Nanobody design against a bacterial stress-response A/B barrel domain-containing protein

Target sequence: MAETDEIVHVVLVEWAEGAPADASEQASRLSTEHLTGIDGVLSVSSGESVSPEQLEARFDWMLVVRFRDAAARDGYLPHPSHQPVATYLGDASARVVVFDVAA

Starting nanobody, numbered sequentially along the chain: QVQLVESGGGSVQAGGSLRLSCVASGDISNIEGMGWFRQAPGKEREGVAALNTLLGATYYADSVKGRFTVSLDNAKNTVYLQMNSLKPEDTALYYCAAKEGFLTRKTFTPENWYWGQGTQVTVSA

Predicted complex (target, then binder):
């Protein structure tokens, strides 16, 4: 069987000093609202760390989007429905890391 | 060392369209923004359109919003500027630019970019 590699797309965000106090809540709401309907998106999960280890490296919030395959991930990045989320994160973030893995 | 090579400039009549391309190469691992600035004779270099390469957020000068579209092909490390409904006021030397810092609306200023050599766009009435 030809392998269909799902893509797990992880975004880690540190909020900027001037970001809204509820930035994580707003970012999660926007992500669920705008990203879930994009073709090839299998799931959208986001939130603040619940880890007791305190190893977040100052990141405040995480978004995880699972994609059917790399083509779906590639179509997601320029997709118009992605822009409200991308713009919000661009305006509110001090630092962002993006990491994709094949699953 | 970041190298930026523009193409696609030229002359066009008002109302026309042009598409600029810019290929980035070299040590581009820390490039987090790509886009376009322009400089008309006797004016300061100004931001036209740029894209945050991590998030896909796009930023436009008010004067080009709705007419110009910036896009990125990550596989080719190529940023494009589609320019529609061109006006004589768009005549300028257009510079491809790449930024090592995180790109926000507030950091879309001329500081801290690598620059291409520029490509001339001339729009005649």
């Amino acid at each position: 069987m030809a392998e269909t590699d799902e893509i797990v797309h992880v975004v880690l965000v540190e909020w900027a000093e001037g970001a809204p106090a509820d930035a994580s809540e707003q970012a999660s709401r926007l992500s669920t609202e705008h990203l879930t309907g994009i073709d090839g998106v299998l799931s959208v999960s986001s939130g603040e760390s619940v880890s007791p280890e305190q190893l977040e490296a100052r990141f405040d919030w995480m978004l995880v989007v699972r994609f059917r395959d790399a083509a779906a991930r590639d179509g997601y990045l320029p997709h118009p429905s992605h822009q409200p989320v991308a713009t919000y994160l661009g305006d509110a973030s001090a630092r962002v890391v993006v990491f994709d893995v094949a699953a | 060392q970041v190298q930026l090579v523009e193409s696609g400039g030229g002359s066009v009549q008002a109302g026309g369209s042009l598409r600029l391309s810019c290929v980035a190469s070299g040590d581009i691992s820390n490039i987090e923004g790509m886009g376009w600035f322009r400089q008309a004779p006797g004016k300061e270099r100004e931001g036209v359109a740029a894209l945050n390469t991590l998030l896909g957020a796009t930023y436009y000068a008010d004067s080009v919003k709705g007419r110009f579209t910036v896009s990125l092909d990550n596989a080719k490390n190529t940023v494009y500027l589609q320019m529609n409904s061109l006006k004589p006021e768009d005549t300028a030397l257009y510079y491809c630019a790449a930024k090592e810092g995180f790109l926000t609306r507030k950091t879309f200023t001329p500081e801290n970019w690598y620059w291409g050599q520029g490509t001339q766009v001339t729009v005649s009435a």

All structures and outcomes here are computed predictions that no measurement has verified.

1. Problem: Does the replacement L54W, in the binder's CDR2, improve predicted binding, or is it a liability? Solution: It is a major liability. L54 only grazes target strand residues V96 and V98, and with tryptophan the complex cannot be modelled reliably. The large ring may not fit against the strand. The starting design remains the current lead.

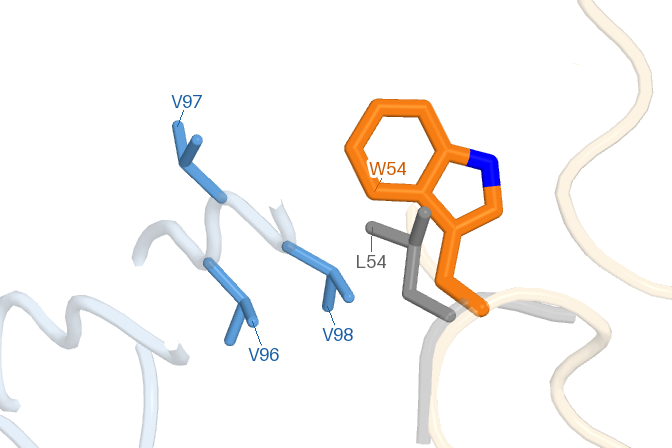
L54W near target V96, V97 and V98, with the old side chain gray, the new one orange and target residues blue. Each close-up shows one of several predicted models, with close polar atoms joined by dashes; only those that persist from model to model count as bonds in the text.

2. Problem: Should the CDR2 mutant L55N bind worse than the current lead? Solution: Yes, it is predicted to be far worse. L55 rests on target A86, L89 and V96, a nonpolar patch spanning helix and strand. The mutant has no dependable placement, probably because a polar amide suits that patch poorly.

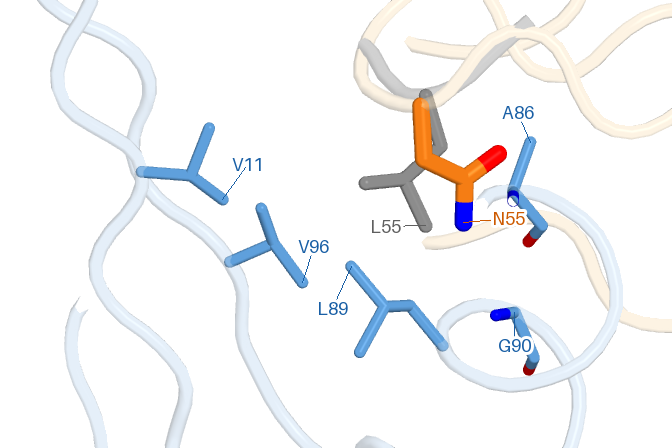
L55N laid onto the earlier design's pose, with target V11, A86, L89 and V96.

3. Problem: Does A57R, in CDR2, help or hurt predicted binding? Solution: It hurts badly. The methyl group of A57 sits against target helix residue A86, while arginine leaves the binding position uncertain. A long, charged side chain likely lacks room here.

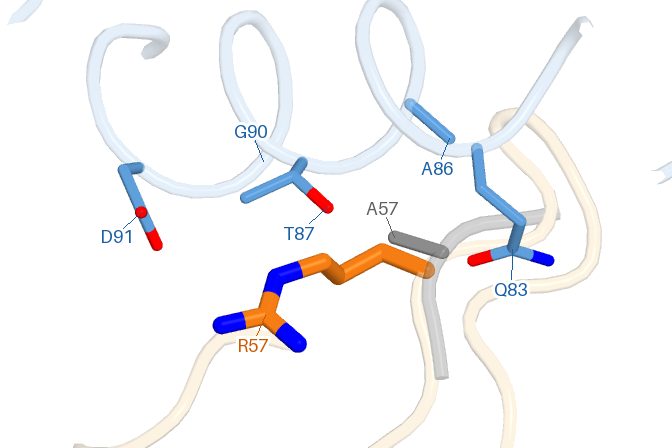
A57R with target Q83, A86, T87 and D91.

4. Problem: Is M34Y, in CDR1, a predicted gain or a liability? Solution: Neither; it is neutral. Methionine and tyrosine both lack lasting contact with the target, which may be why the swap matters little. The current lead keeps M34.

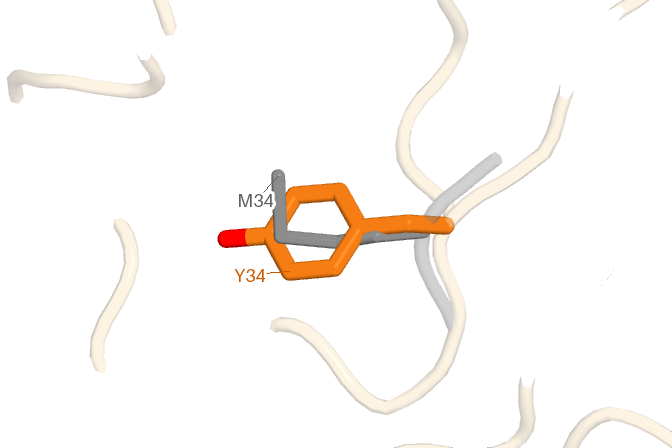
M34Y, with no target residue near enough to draw.

5. Problem: Should the CDR3 mutant T104R bind worse than the current lead? Solution: No, it is predicted to bind about as well. T104 brushes target G90 and S93, whereas arginine hydrogen-bonds to the backbone of target D91. The cost of ordering a flexible side chain may offset that bond. The replacement is not kept.

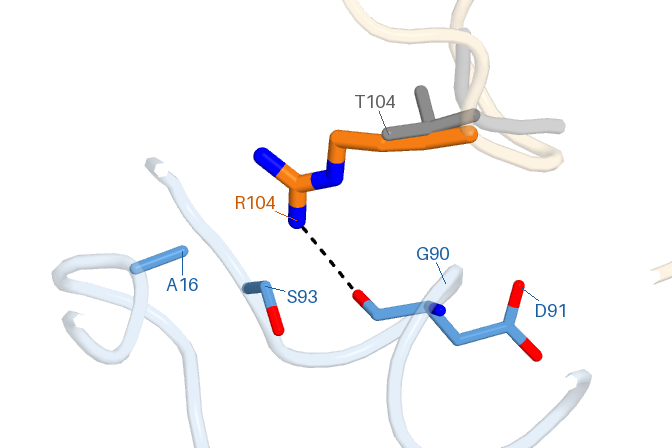
T104R with target G90, D91 and S93.

6. Problem: In the model, does A57P in CDR2 help or hurt? Solution: It hurts greatly. Alanine lies against target A86, but the proline mutant settles into no trustworthy arrangement. Like arginine, proline may overfill the space, and its ring could also distort the loop.

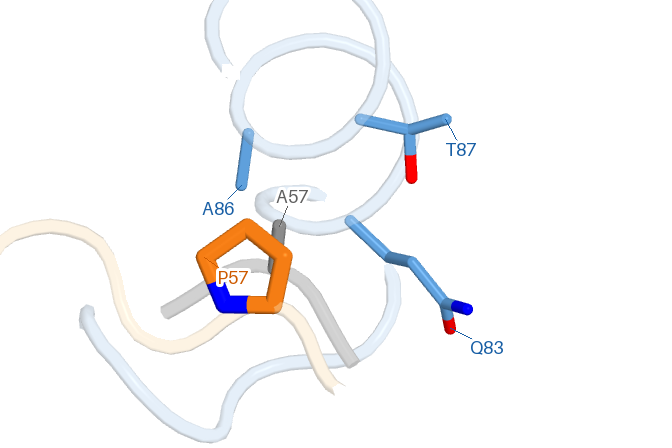
A57P with target Q83, A86 and T87.

7. Problem: Does Y59G, in CDR2, improve predicted binding, or is it a liability? Solution: It is a severe liability. Y59 only skims target G90 and D91, yet without its side chain the binder cannot be placed with confidence. Such light contact does not explain the loss; the ring may support the binder's own shape.

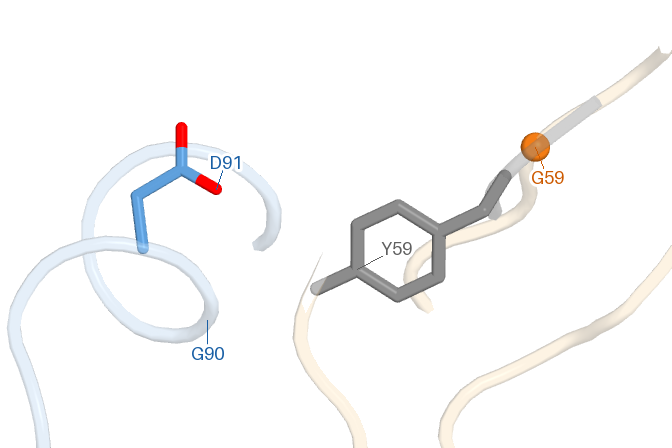
Y59G with target G90 and D91.

8. Problem: Should the CDR2 mutant L54F be expected to bind worse than the current lead? Solution: Yes, much worse. Leucine's light touch on target V96 and V98 gives way to an unreliable complex, as with tryptophan. Both rings are hydrophobic, so size or shape is the likelier problem.

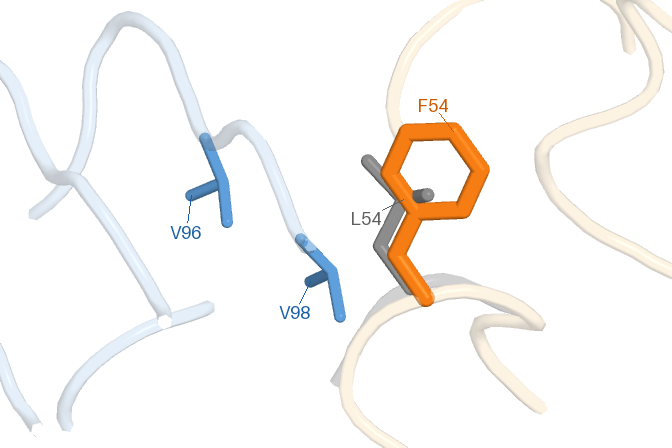
L54F with target V96 and V98.

9. Problem: Does T104N, in CDR3, help or hurt predicted binding? Solution: It helps, and this mutant becomes the current lead. Threonine and asparagine both just brush target G90 and S93, so the contacts do not explain the gain. A short, unbranched amide may suit this polar edge or the loop's conformation.

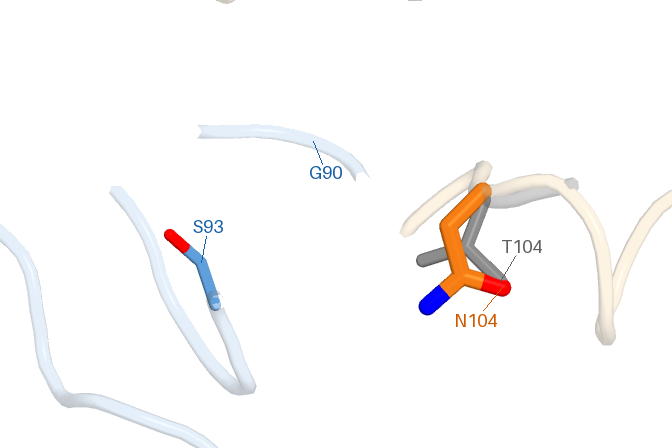
T104N with target G90 and S93.

10. Problem: Is T58L, in CDR2, a predicted improvement or a liability? Solution: Neither; it is neutral. The T58 side chain hydrogen-bonds to target helix residue Q83. Leucine instead leans on Q83 and bonds to it through the binder's backbone, apparently an even trade. The current lead keeps T58.

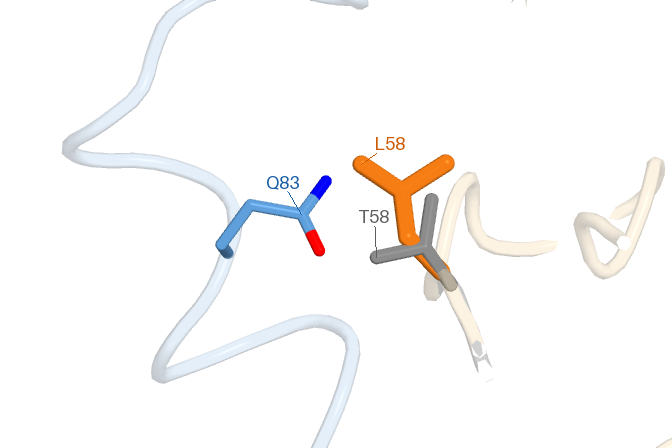
T58L with target Q83.

11. Problem: Should the CDR3 mutant F102L bind worse than the current lead? Solution: No, it is predicted to bind better, and it takes over as the lead. F102 lies against target G90, S93 and V96; leucine keeps S93 and V96. Meanwhile, binder L55 gains contact with target A86, and binder R105 nestles against target D91, forming a backbone hydrogen bond. The smaller hydrophobic side chain may let both loops seat better.

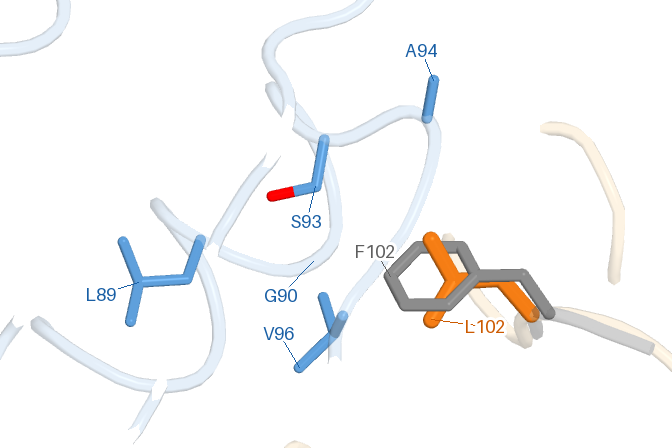
F102L with target G90, S93 and V96.

12. Problem: Does G56Y, in CDR2, help or hurt predicted binding? Solution: It helps, and Y56 joins N104 and L102 in the current lead. Glycine offers a backbone hydrogen bond to target Q83. Tyrosine preserves it and also reaches target helix residue L77, so the gain plausibly comes from covering more nonpolar surface.

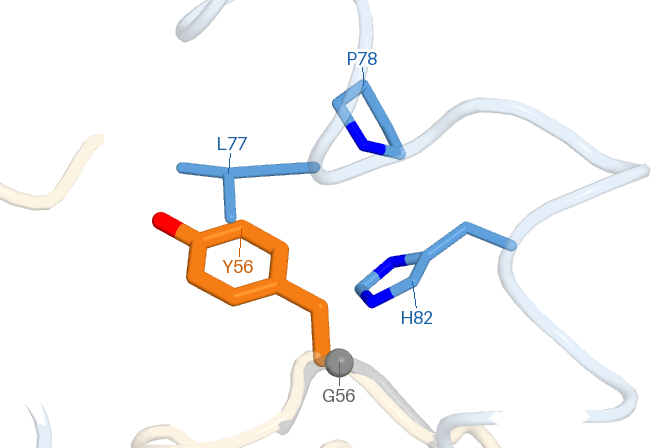
G56Y with target L77, P78 and H82.

13. Problem: Does L55T, in CDR2, improve predicted binding, or is it a liability? Solution: It is a large liability. Threonine keeps leucine's contacts with target A86 and V96 and adds a hydrogen bond to the A86 backbone, but no longer reaches target L89. Binder L102 also loses target V96. The polar bond seems a poor substitute for filling this hydrophobic patch.

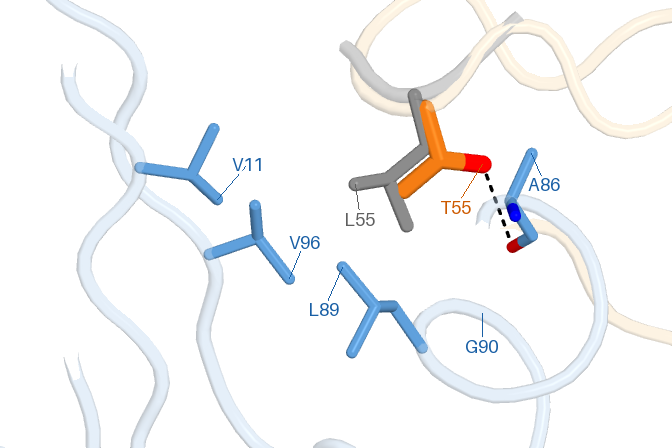
L55T with target A86, L89 and V96.

14. Problem: Should the CDR2 mutant Y59S bind worse than the current lead? Solution: Yes, far worse, by prediction. Y59 grazes target T87, G90 and D91, while serine makes no persistent contact, and binder L55 slips off target A86. As with glycine, removing the ring may leave CDR2 poorly supported.

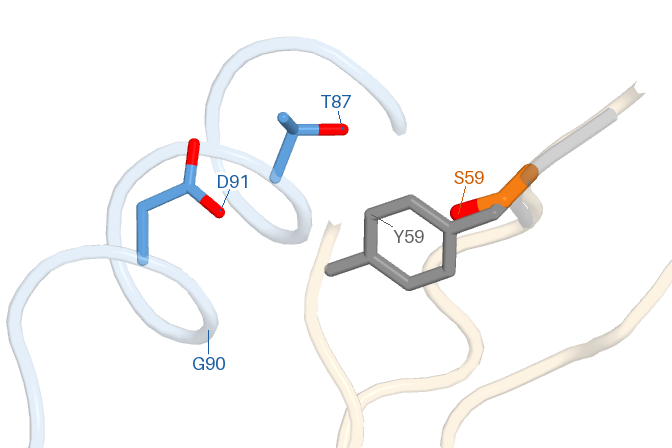
Y59S with target T87, G90 and D91.

15. Problem: Does T58W, in CDR2, help or hurt in the model? Solution: It hurts. Tryptophan presses against target P78 and Q83 and retains the backbone hydrogen bond to Q83, but gives up threonine's side-chain bond. Leucine gave that up without a penalty, so the ring's bulk is the likelier cause.

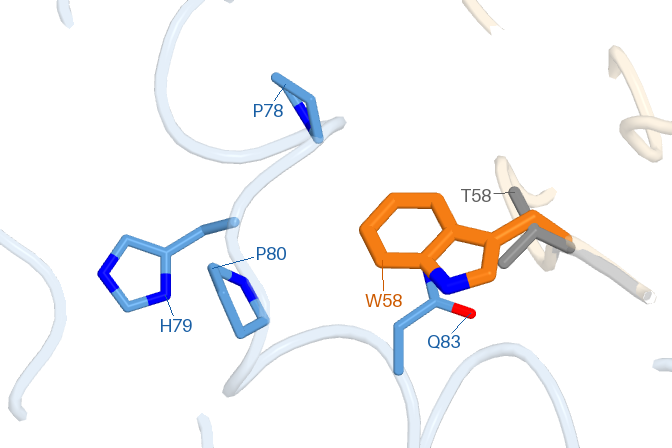
T58W with target P78, P80 and Q83.

16. Problem: Is Y59Q, in CDR2, a predicted gain or a liability? Solution: It is a liability, though milder than glycine or serine. Where tyrosine skims target T87, G90 and D91, glutamine brushes only D91. Its longer side chain may supply part of the support that the ring provides.

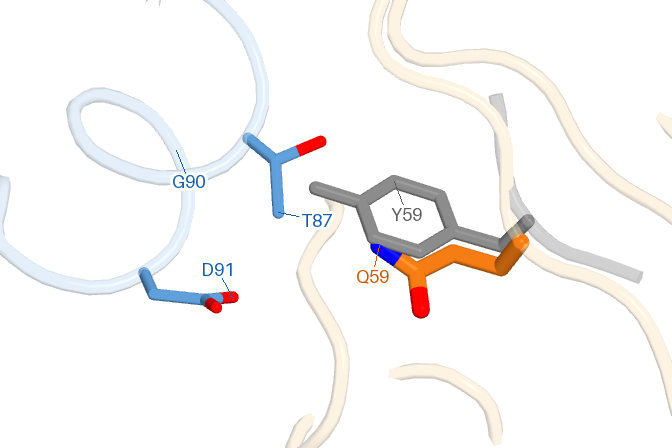
Y59Q with target T87, G90 and D91.

17. Problem: Should the CDR2 mutant A57F be expected to bind worse than the current lead? Solution: Yes, far worse. Phenylalanine extends alanine's contact with target A86 to L89, G90 and V96, and the binder shifts. Binder L55, Y56 and T58 gain contacts with target V98, P78 and T87, respectively. However, binder L54 loses target V96, and L55 loses target A86 and L89. The ring appears to crowd L55 out of its patch, again suggesting that position 57 must stay small.

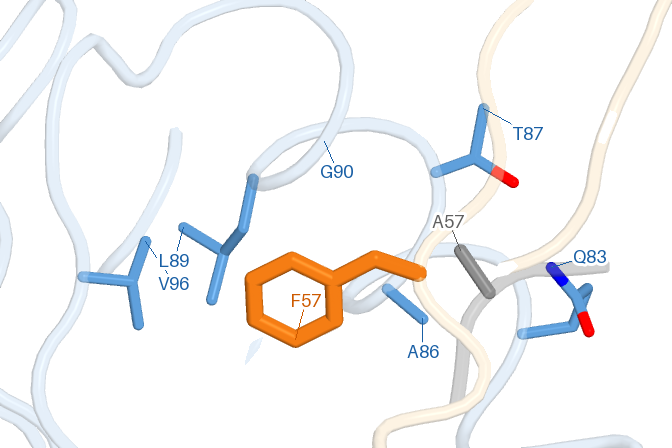
A57F with target A86, L89, G90 and V96.

18. Problem: Does L55I, in CDR2, help or hurt predicted binding? Solution: It hurts, though less than asparagine or threonine. Isoleucine keeps leucine's hold on target A86 and L89, and binder T58 gains packing against target Q83, but binder positions 55 and 102 both lose target V96. Leucine's shape seems to matter along with its hydrophobicity, and the current lead keeps it.

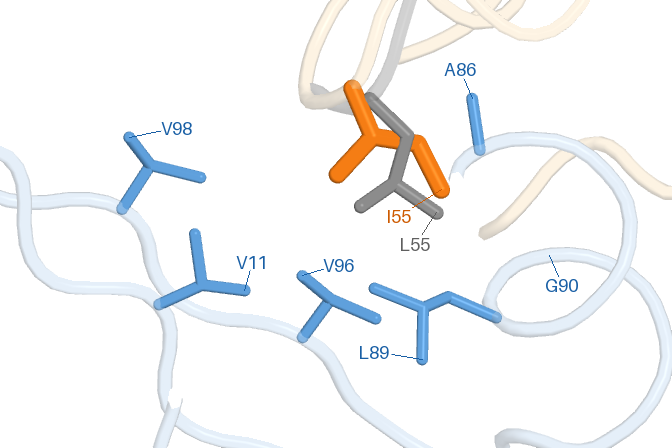
L55I with target A86, L89 and V96.

The best design overall carries G56Y, F102L and T104N. It is predicted to bind far better than the starting nanobody, with a confidently modelled interface.

Final sequence: QVQLVESGGGSVQAGGSLRLSCVASGDISNIEGMGWFRQAPGKEREGVAALNTLLYATYYADSVKGRFTVSLDNAKNTVYLQMNSLKPEDTALYYCAAKEGLLNRKTFTPENWYWGQGTQVTVSA

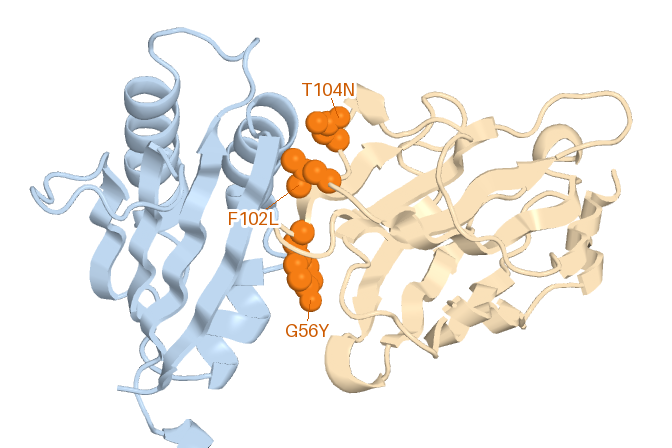
The whole final complex, with the target pale blue, the binder pale orange and side chains that differ from the start as orange spheres.

The predictions favor a binder that covers the target's nonpolar A86, L89 and V96 with well-fitted aliphatic side chains. Binder L55 spans that patch, L54 and L102 meet target V96, and the small A57 fits against target A86. Binder Y56 extends the interface to target L77, while Y59 is worth keeping despite its light contact.

At the polar edges, the predictions favor hydrogen bonds to target Q83 from the backbone of binder Y56 and from T58, where leucine is also tolerated. In the final model, the short amide residue N104 of the binder lies against target G90 and D91 and bonds to the G90 backbone. Binder R105, which starts with a salt bridge to target D91, holds it through a backbone hydrogen bond.

The predictions disfavor aromatic rings at binder position 54, polar or beta-branched residues at 55, bulk or proline at 57, tryptophan at 58 and loss of the ring at 59. At 102, they prefer leucine to phenylalanine. An added contact seems most useful when it leaves the central hydrophobic fit intact.